# Reading a nanobody interface on glycine cleavage system H protein

The target is the glycine cleavage system H protein of *Meloidogyne*, the root-knot nematodes.

Target sequence: MFRSIRALNATICPTLNSNWTLQRIAQNERNCFRQFSFTSKVEDRYYTKKHEWIELEKHVKGEIGTVGITDFAQQSLGDVVYVELPEVGTKLAKDDTAGAIESVKAASDLYSPMTGEVVELNAEVQDKPQLVNKSCFEKGWLYKLKIVDPSELSQLMDEKTYEEYEASESNS

Starting nanobody (VHH) sequence: EVQLVESGGGLVQPGRSLTLSCAASGFTVSTDMMGWYRQAPGKQRELVAAIKGGRTGYADSVKGRFTISRDNAKNSIYLQMNSLRPEDTALYYCAAREKYGKGAYWGQGTQVTVSS

Here is the predicted structure of the unmutated complex.
């Protein structure tokens, strides 16, 4: 059938309808790009050894990145009860304590992944801390940070490196 | 010297209410994180409610039924427990955290028993 599902990248079908050939394969092609959702946002996620992530699009000074904790971290914490977030306007250096998460069985400090200024909090997470457990990469984001020094990204892990780090830590 | 003294526990029937109090000395409740923990026989101690400044948080098992509050003039925190269930039976502790992830101060606990 149609496999070449290599096309998880949305750019795979930019010329999808540029040729009549595609119309002649009318059987299942409508479902081929269900995730062709007009979402053009492309963000890279970087990770710390403290199991925090930051998502950035442009990787430039002054860019606003979104910060959260990883799936590994939220699983390790268990049911989150309380999230303490930094105030808007707080200036953080890389690795500064930014806040805290309290769960039914554990507590953990939050550390800033990069140097920057806090520009937004996720008020919904403060009201519904369980979003950290249920949607740690999406609705469970914690705060937004206006970064000062993009070169700090070289000190963070990409997803592949983080997965290797996570696996090695679990096998202690 | 920090001291936390809990009171207000007792034996109650399911569906009823209790208010726990925790009086603090040597510690200012208005600025630090405080919480109510509980421990049932044979189980690990668990956080059920936390308060710092004007913000509160609750474990899912008690959300909507329990309310933590603070009275700065009396240097005290409270736990209003409504719609009590047998599984809420536990020794309830007031706790204060000096710093996140660091040691905590604990009271002696007050027993809550919910039984029909």
């Amino acid at each position: 059938m149609f496999r070449s599902i290599r096309a998880l990248n949305a750019t795979i079908c930019p010329t999808l309808n540029s040729n009549w050939t595609l119309q002649r394969i009318a059987q299942n092609e409508r479902n081929c790009f269900r995730q062709f959702s007009f979402t053009s946002k492309v963000e890279d996620r970087y990770y710390t050894k403290k199991h925090e992530w930051i998502e950035l699009e442009k990787h430039v000074k002054g860019e606003i990145g979104t910060v959260g904790i990883t799936d590994f971290a939220q699983q390790s914490l268990g049911d989150v009860v309380y999230v303490e977030l930094p105030e808007v306007g707080t200036k953080l250096a890389k690795d500064d304590t930014a806040g805290a998460i309290e769960s039914v069985k554990a507590a953990s400090d939050l550390y800033s992944p990069m140097t920057g200024e806090v520009v937004e909090l996720n008020a919904e997470v403060q009201d519904k801390p369980q979003l950290v457990n249920k949607s740690c990469f999406e609705k469970g984001w914690l705060y937004k940070l206006k970064i000062v020094d993009p070169s700090e990204l070289s000190q963070l892990m990409d997803e592949k490196t983080y997965e290797e780090y996570e696996a090695s830590e679990s096998n202690s | 010297e920090v001291q936390l003294v809990e009171s207000g526990g007792g034996l109650v029937q399911p569906g009823r209410s209790l208010t726990l109090s925790c009086a603090a000395s040597g510690f200012t409740v208005s600025t630090d994180m405080m919480g109510w923990y509980r421990q049932a026989p044979g189980k690990q101690r668990e956080l059920v409610a936390a308060i710092k400044g004007g913000r509160t948080g609750y474990a899912d098992s008690v959300k909507g039924r329990f309310t933590i509050s603070r009275d700065n003039a009396k240097n005290s925190i409270y736990l209003q427990m409504n719609s009590l269930r047998p599984e809420d039976t536990a020794l309830y502790y007031c706790a204060a955290r000096e710093k996140y992830g660091k040691g905590a101060y604990w009271g002696q606990g007050t027993q809550v028993t919910v039984s029909s």

The site lies mostly on target strands carrying Val81, Tyr82, Ala100 and the acidic Glu84, Glu102 and Asp109. A loop adds Val104, and a helical stretch adds Gln126 and Asp127. Numbering runs sequentially along each chain and follows no antibody scheme.

Every structure and binding outcome here comes from computation rather than measurement. Each candidate makes one edit to the baseline, the best nanobody so far.

## 1. K52T

What happens when threonine replaces Lys52 in the binder's CDR2?

The edit is predicted to be very harmful. Lys52 lies against target Glu84 and forms a salt bridge with it, whereas the threonine candidate cannot be placed reliably on the target. A short, neutral side chain probably lacks the reach and charge this spot needs.

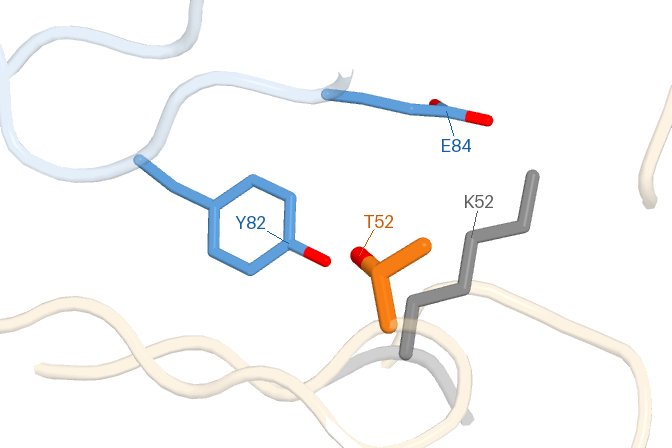
K52T laid onto the baseline pose, with the old side chain gray, the new one orange, and target Tyr82 and Glu84 blue. The close-ups each come from a single predicted structure, whose polar contacts are dashed; only those that persist from model to model count as bonds in the text.

## 2. R55H

How does histidine fare in place of Arg55 in CDR2?

A large loss of binding is predicted. Arg55 rests on target Gln126, hydrogen-bonds to it and forms a salt bridge with Asp127. With histidine, no dependable binding arrangement emerges. Shorter and mostly uncharged, it is probably unable to engage these helical residues as arginine does.

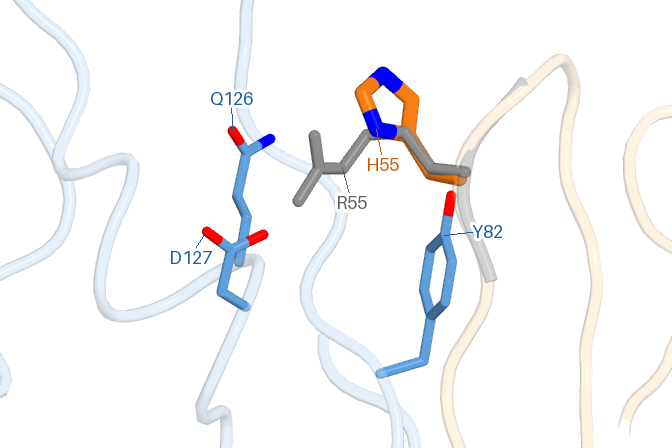
R55H laid onto the baseline pose, with target Tyr82, Gln126 and Asp127.

## 3. M33G

What follows from changing Met33 in CDR1 to glycine?

This is predicted to be very harmful. Methionine sits against target Tyr82 and Glu102, and without it the modelled complex becomes uncertain. Glycine presumably leaves a gap over these strands and may also loosen the binder's backbone.

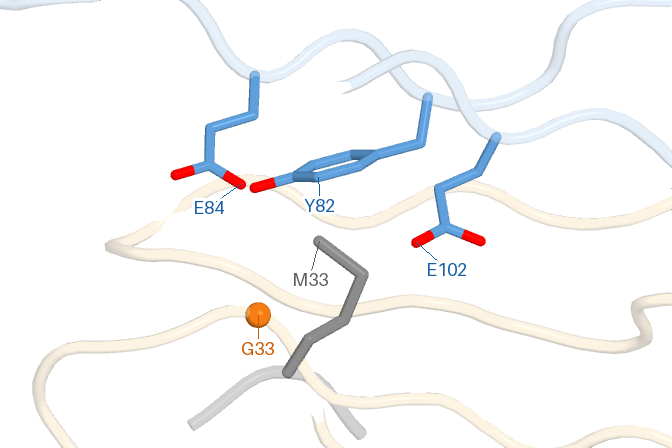
M33G beside target Tyr82, Glu84 and Glu102.

## 4. K52F

What does phenylalanine do in place of the binder's Lys52?

It is predicted to do severe harm. The lysine that pairs with target Glu84 is gone, and the nanobody finds no convincing position. Since small threonine and bulky phenylalanine both fare badly, the likely requirement is a positive charge on a long, flexible side chain.

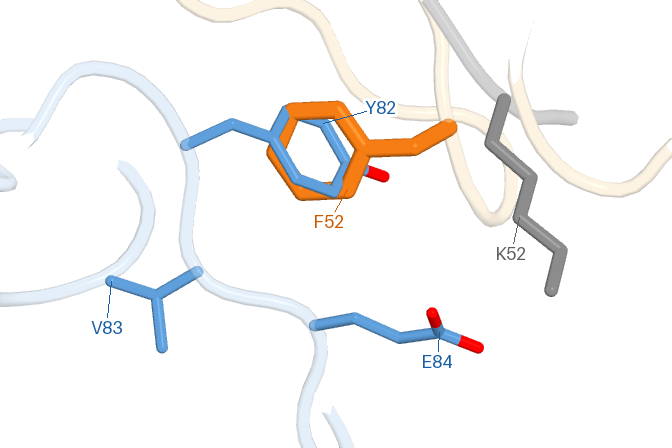
K52F laid onto the baseline pose, with target Tyr82, Val83 and Glu84.

## 5. Y100P

How does the design respond to proline in place of Tyr100 in CDR3?

The edit is predicted to be helpful, and this candidate becomes the baseline. Tyrosine lies against target Ala100 and Asp109, while proline meets target Ala100, Ala107 and Ser108. The nanobody shifts, and its framework Leu47 gains contact with target Ser103. Proline's compact, rigid ring may let the loop settle against these small residues.

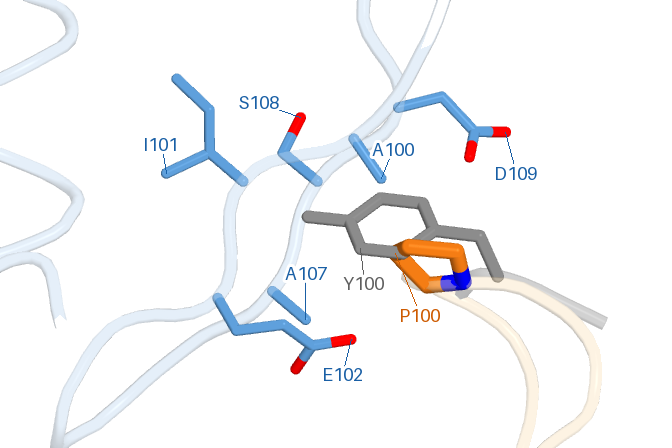
Y100P among target Ala100, Ile101, Glu102, Ala107, Ser108 and Asp109.

## 6. G101W

What is the effect of tryptophan at the neighbouring CDR3 residue, Gly101?

The predicted effect is very harmful. Glycine only grazes target Ala107, and the tryptophan candidate has no trustworthy placement. So slight a contact explains little, but there may be no room for a large ring, or the loop may need glycine's backbone freedom.

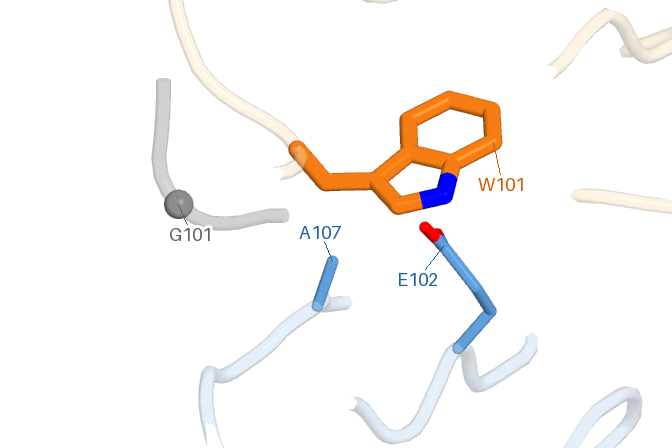
G101W laid onto the baseline pose, with target Glu102 and Ala107.

## 7. A104Y

What happens when the binder's Ala104, in CDR3, becomes tyrosine?

Tyrosine is predicted to be helpful and joins Y100P in the baseline. Alanine makes no lasting contact, whereas tyrosine reaches target Glu102 and hydrogen-bonds to it, a natural pairing for a hydroxyl and a carboxylate. The backbone of binder Gly101 also gains a hydrogen bond to target Asp109, suggesting a better-seated loop.

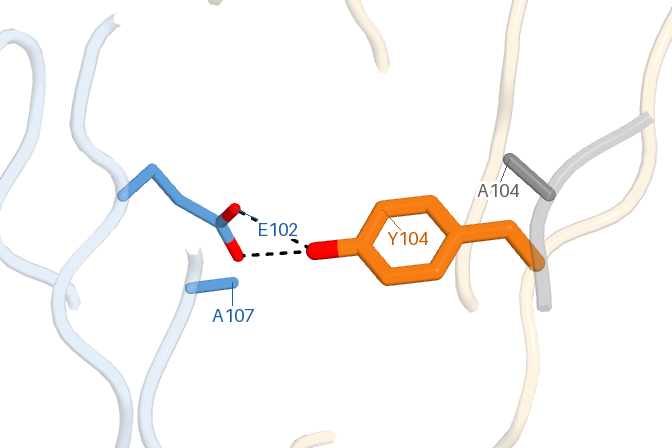
A104Y near target Glu102 and Ala107.

## 8. G57V

How does valine fare in place of Gly57 in CDR2?

It is predicted to be highly harmful. Glycine just brushes target Val81 and Tyr82, and with valine the complex cannot be modelled with confidence. A branched side chain may crowd this strand or distort CDR2, though the contacts do not settle the cause.

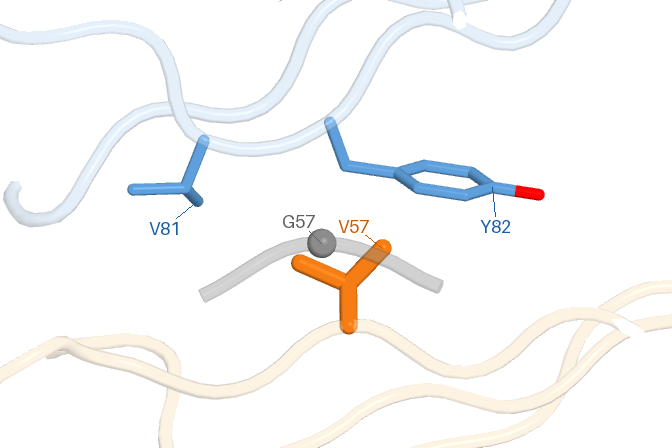
G57V beside target Val81 and Tyr82.

## 9. M33F

What does phenylalanine do in place of the binder's Met33?

Predicted to be helpful, it is carried into the baseline. In the preceding baseline, methionine rests only on target Glu102, while phenylalanine covers Tyr82 as well. A broad, rigid ring probably fills this space better and suits the aromatic tyrosine opposite.

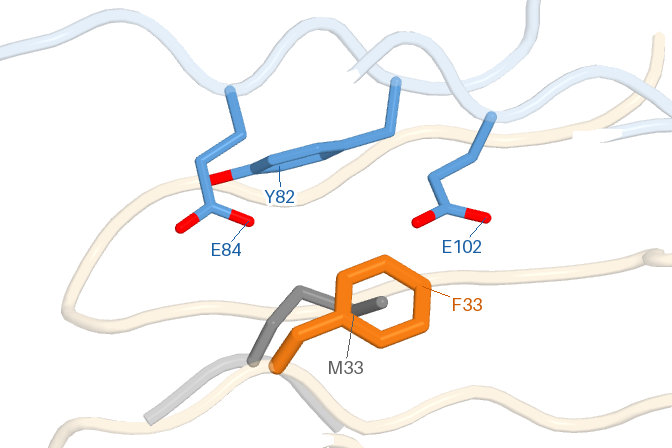
M33F with target Tyr82, Glu84 and Glu102.

## 10. F33V

What follows if that Phe33 becomes valine?

The edit is predicted to be very harmful. Valine only skims target Tyr82, Glu84 and Glu102. Binder Lys52 loses its packing against target Tyr82, and binder Pro100 trades target Glu84 and Gly99 for Thr97. As with glycine, the side chain seems too small to fill the space, and nearby contacts change with it.

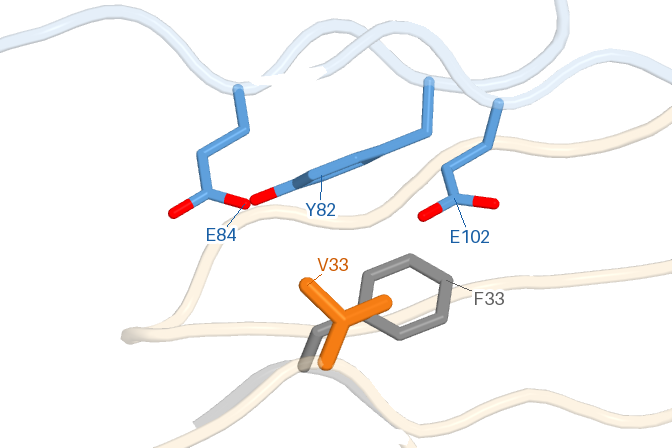
F33V with target Tyr82, Glu84 and Glu102.

## 11. R97L

How does the design respond to leucine in place of Arg97 in CDR3?

Severe harm is predicted. In the baseline, Arg97 forms salt bridges with target Glu84 and Glu102, but the leucine candidate has no reliable bound position. A hydrocarbon side chain cannot pair with these acids and probably leaves their charge poorly compensated.

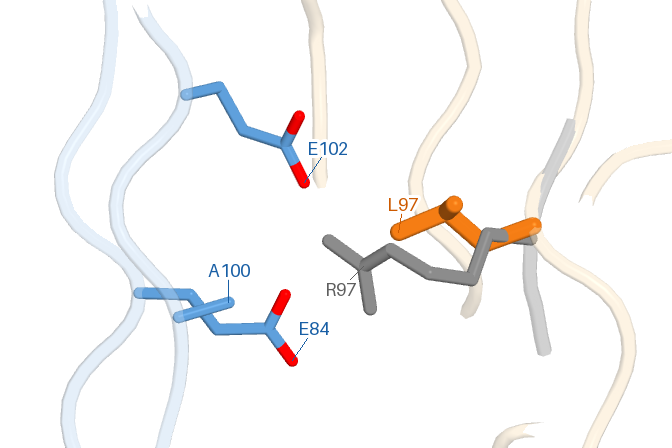
R97L laid onto the baseline pose, with target Glu84, Ala100 and Glu102.

## 12. T56V

What is the effect of exchanging Thr56 in CDR2 for valine?

The exchange is predicted to be harmless but brings no clear gain, so the baseline stays. Either residue makes only glancing contact with target Tyr82. They are similar in shape, and threonine's hydroxyl appears to contribute little to the interface.

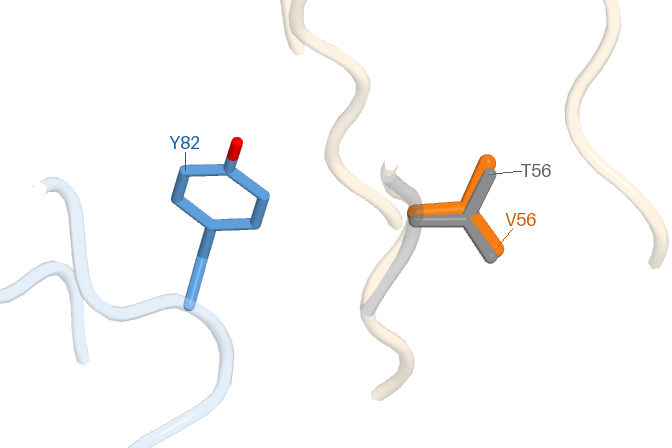
T56V near target Tyr82.

## 13. A59Y

What happens when tyrosine replaces Ala59 in CDR2?

Predicted binding is about the same, and the edit is not kept. Alanine lightly touches target Val81 and Val104, while tyrosine settles against Val104. The contacts do not explain why this closer packing brings no benefit.

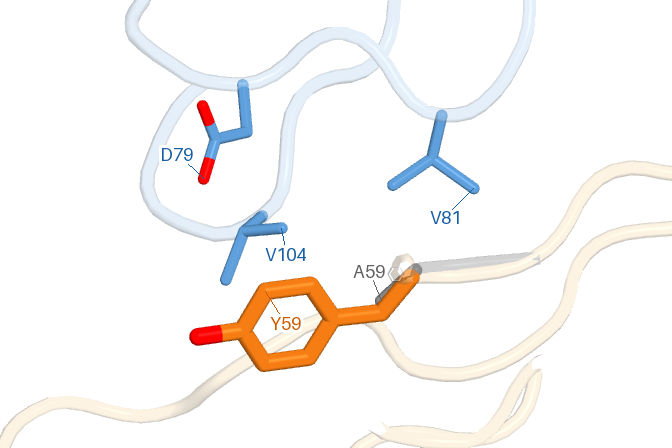
A59Y with target Asp79, Val81 and Val104, the old binder laid onto the new pose.

## 14. K102L

How does leucine fare in place of the binder's Lys102 in CDR3?

It is predicted to be neutral, leaving the baseline unchanged. Neither side chain keeps up a contact with the target. Compared with Lys52 and Arg97, this suggests that a positive charge matters mainly where it meets an acidic partner.

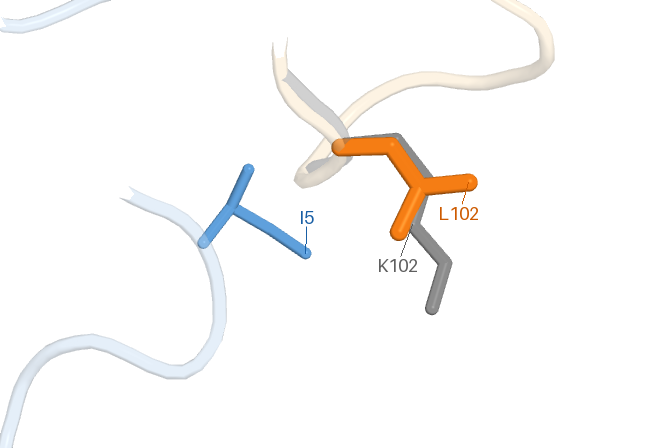
K102L with target Ile5, the old binder laid onto the new pose.

## 15. F33K

What does lysine do in place of the binder's Phe33?

The edit is predicted to be harmful, so phenylalanine stays. Lysine forms a salt bridge with target Glu102 but gives up the ring's packing there and on Tyr82. Binder Arg97 loses its bridges to target Glu84 and Glu102 and pairs with Asp109 instead. Binder Tyr37 gains a hydrogen bond to target Glu102, while binder Arg55 leaves target Tyr82. The new charge seems to compete with Arg97, costing more than it adds.

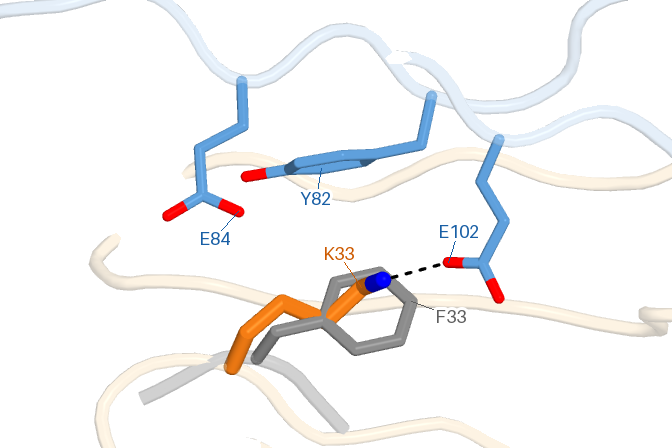
F33K with target Tyr82, Glu84 and Glu102.

## What this target wants from a binder

Candidate 9 is the best design overall. It combines M33F, Y100P and A104Y, has a confidently modelled interface, and is predicted to bind far better than the start.

Final sequence: EVQLVESGGGLVQPGRSLTLSCAASGFTVSTDFMGWYRQAPGKQRELVAAIKGGRTGYADSVKGRFTISRDNAKNSIYLQMNSLRPEDTALYYCAAREKPGKGYYWGQGTQVTVSS

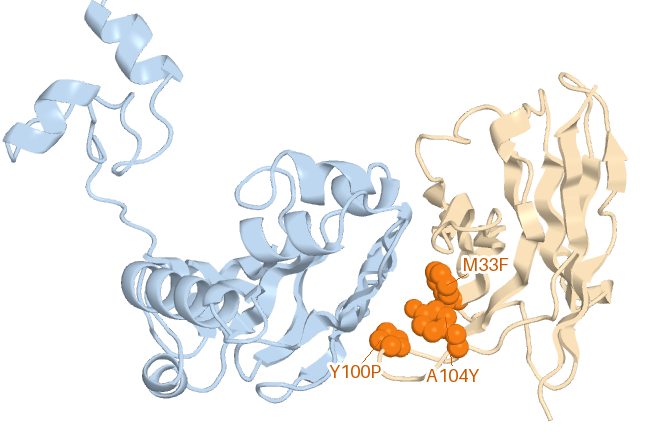
The final complex, with the target pale blue, the binder pale orange and side chains that differ from the start as orange spheres.

The predictions favor long, positive side chains facing the target's acids: binder Lys52 at Glu84, Arg55 at Asp127, and Arg97 at Glu84 and Glu102. They favor an aromatic ring at binder position 33 against target Tyr82 and Glu102. In CDR3, they prefer a compact proline at 100 and a hydrogen-bonding tyrosine at 104. Binder Glu46 and Leu47 also lie against target Val104, and binder Ala50 against target Tyr82, though no candidate tests them.

The predictions argue against removing the paired charges, putting a small or positive residue at binder position 33, or adding bulk at Gly57 and Gly101. Binder positions 56, 59 and 102 tolerate the edits tried, with no clear predicted gain.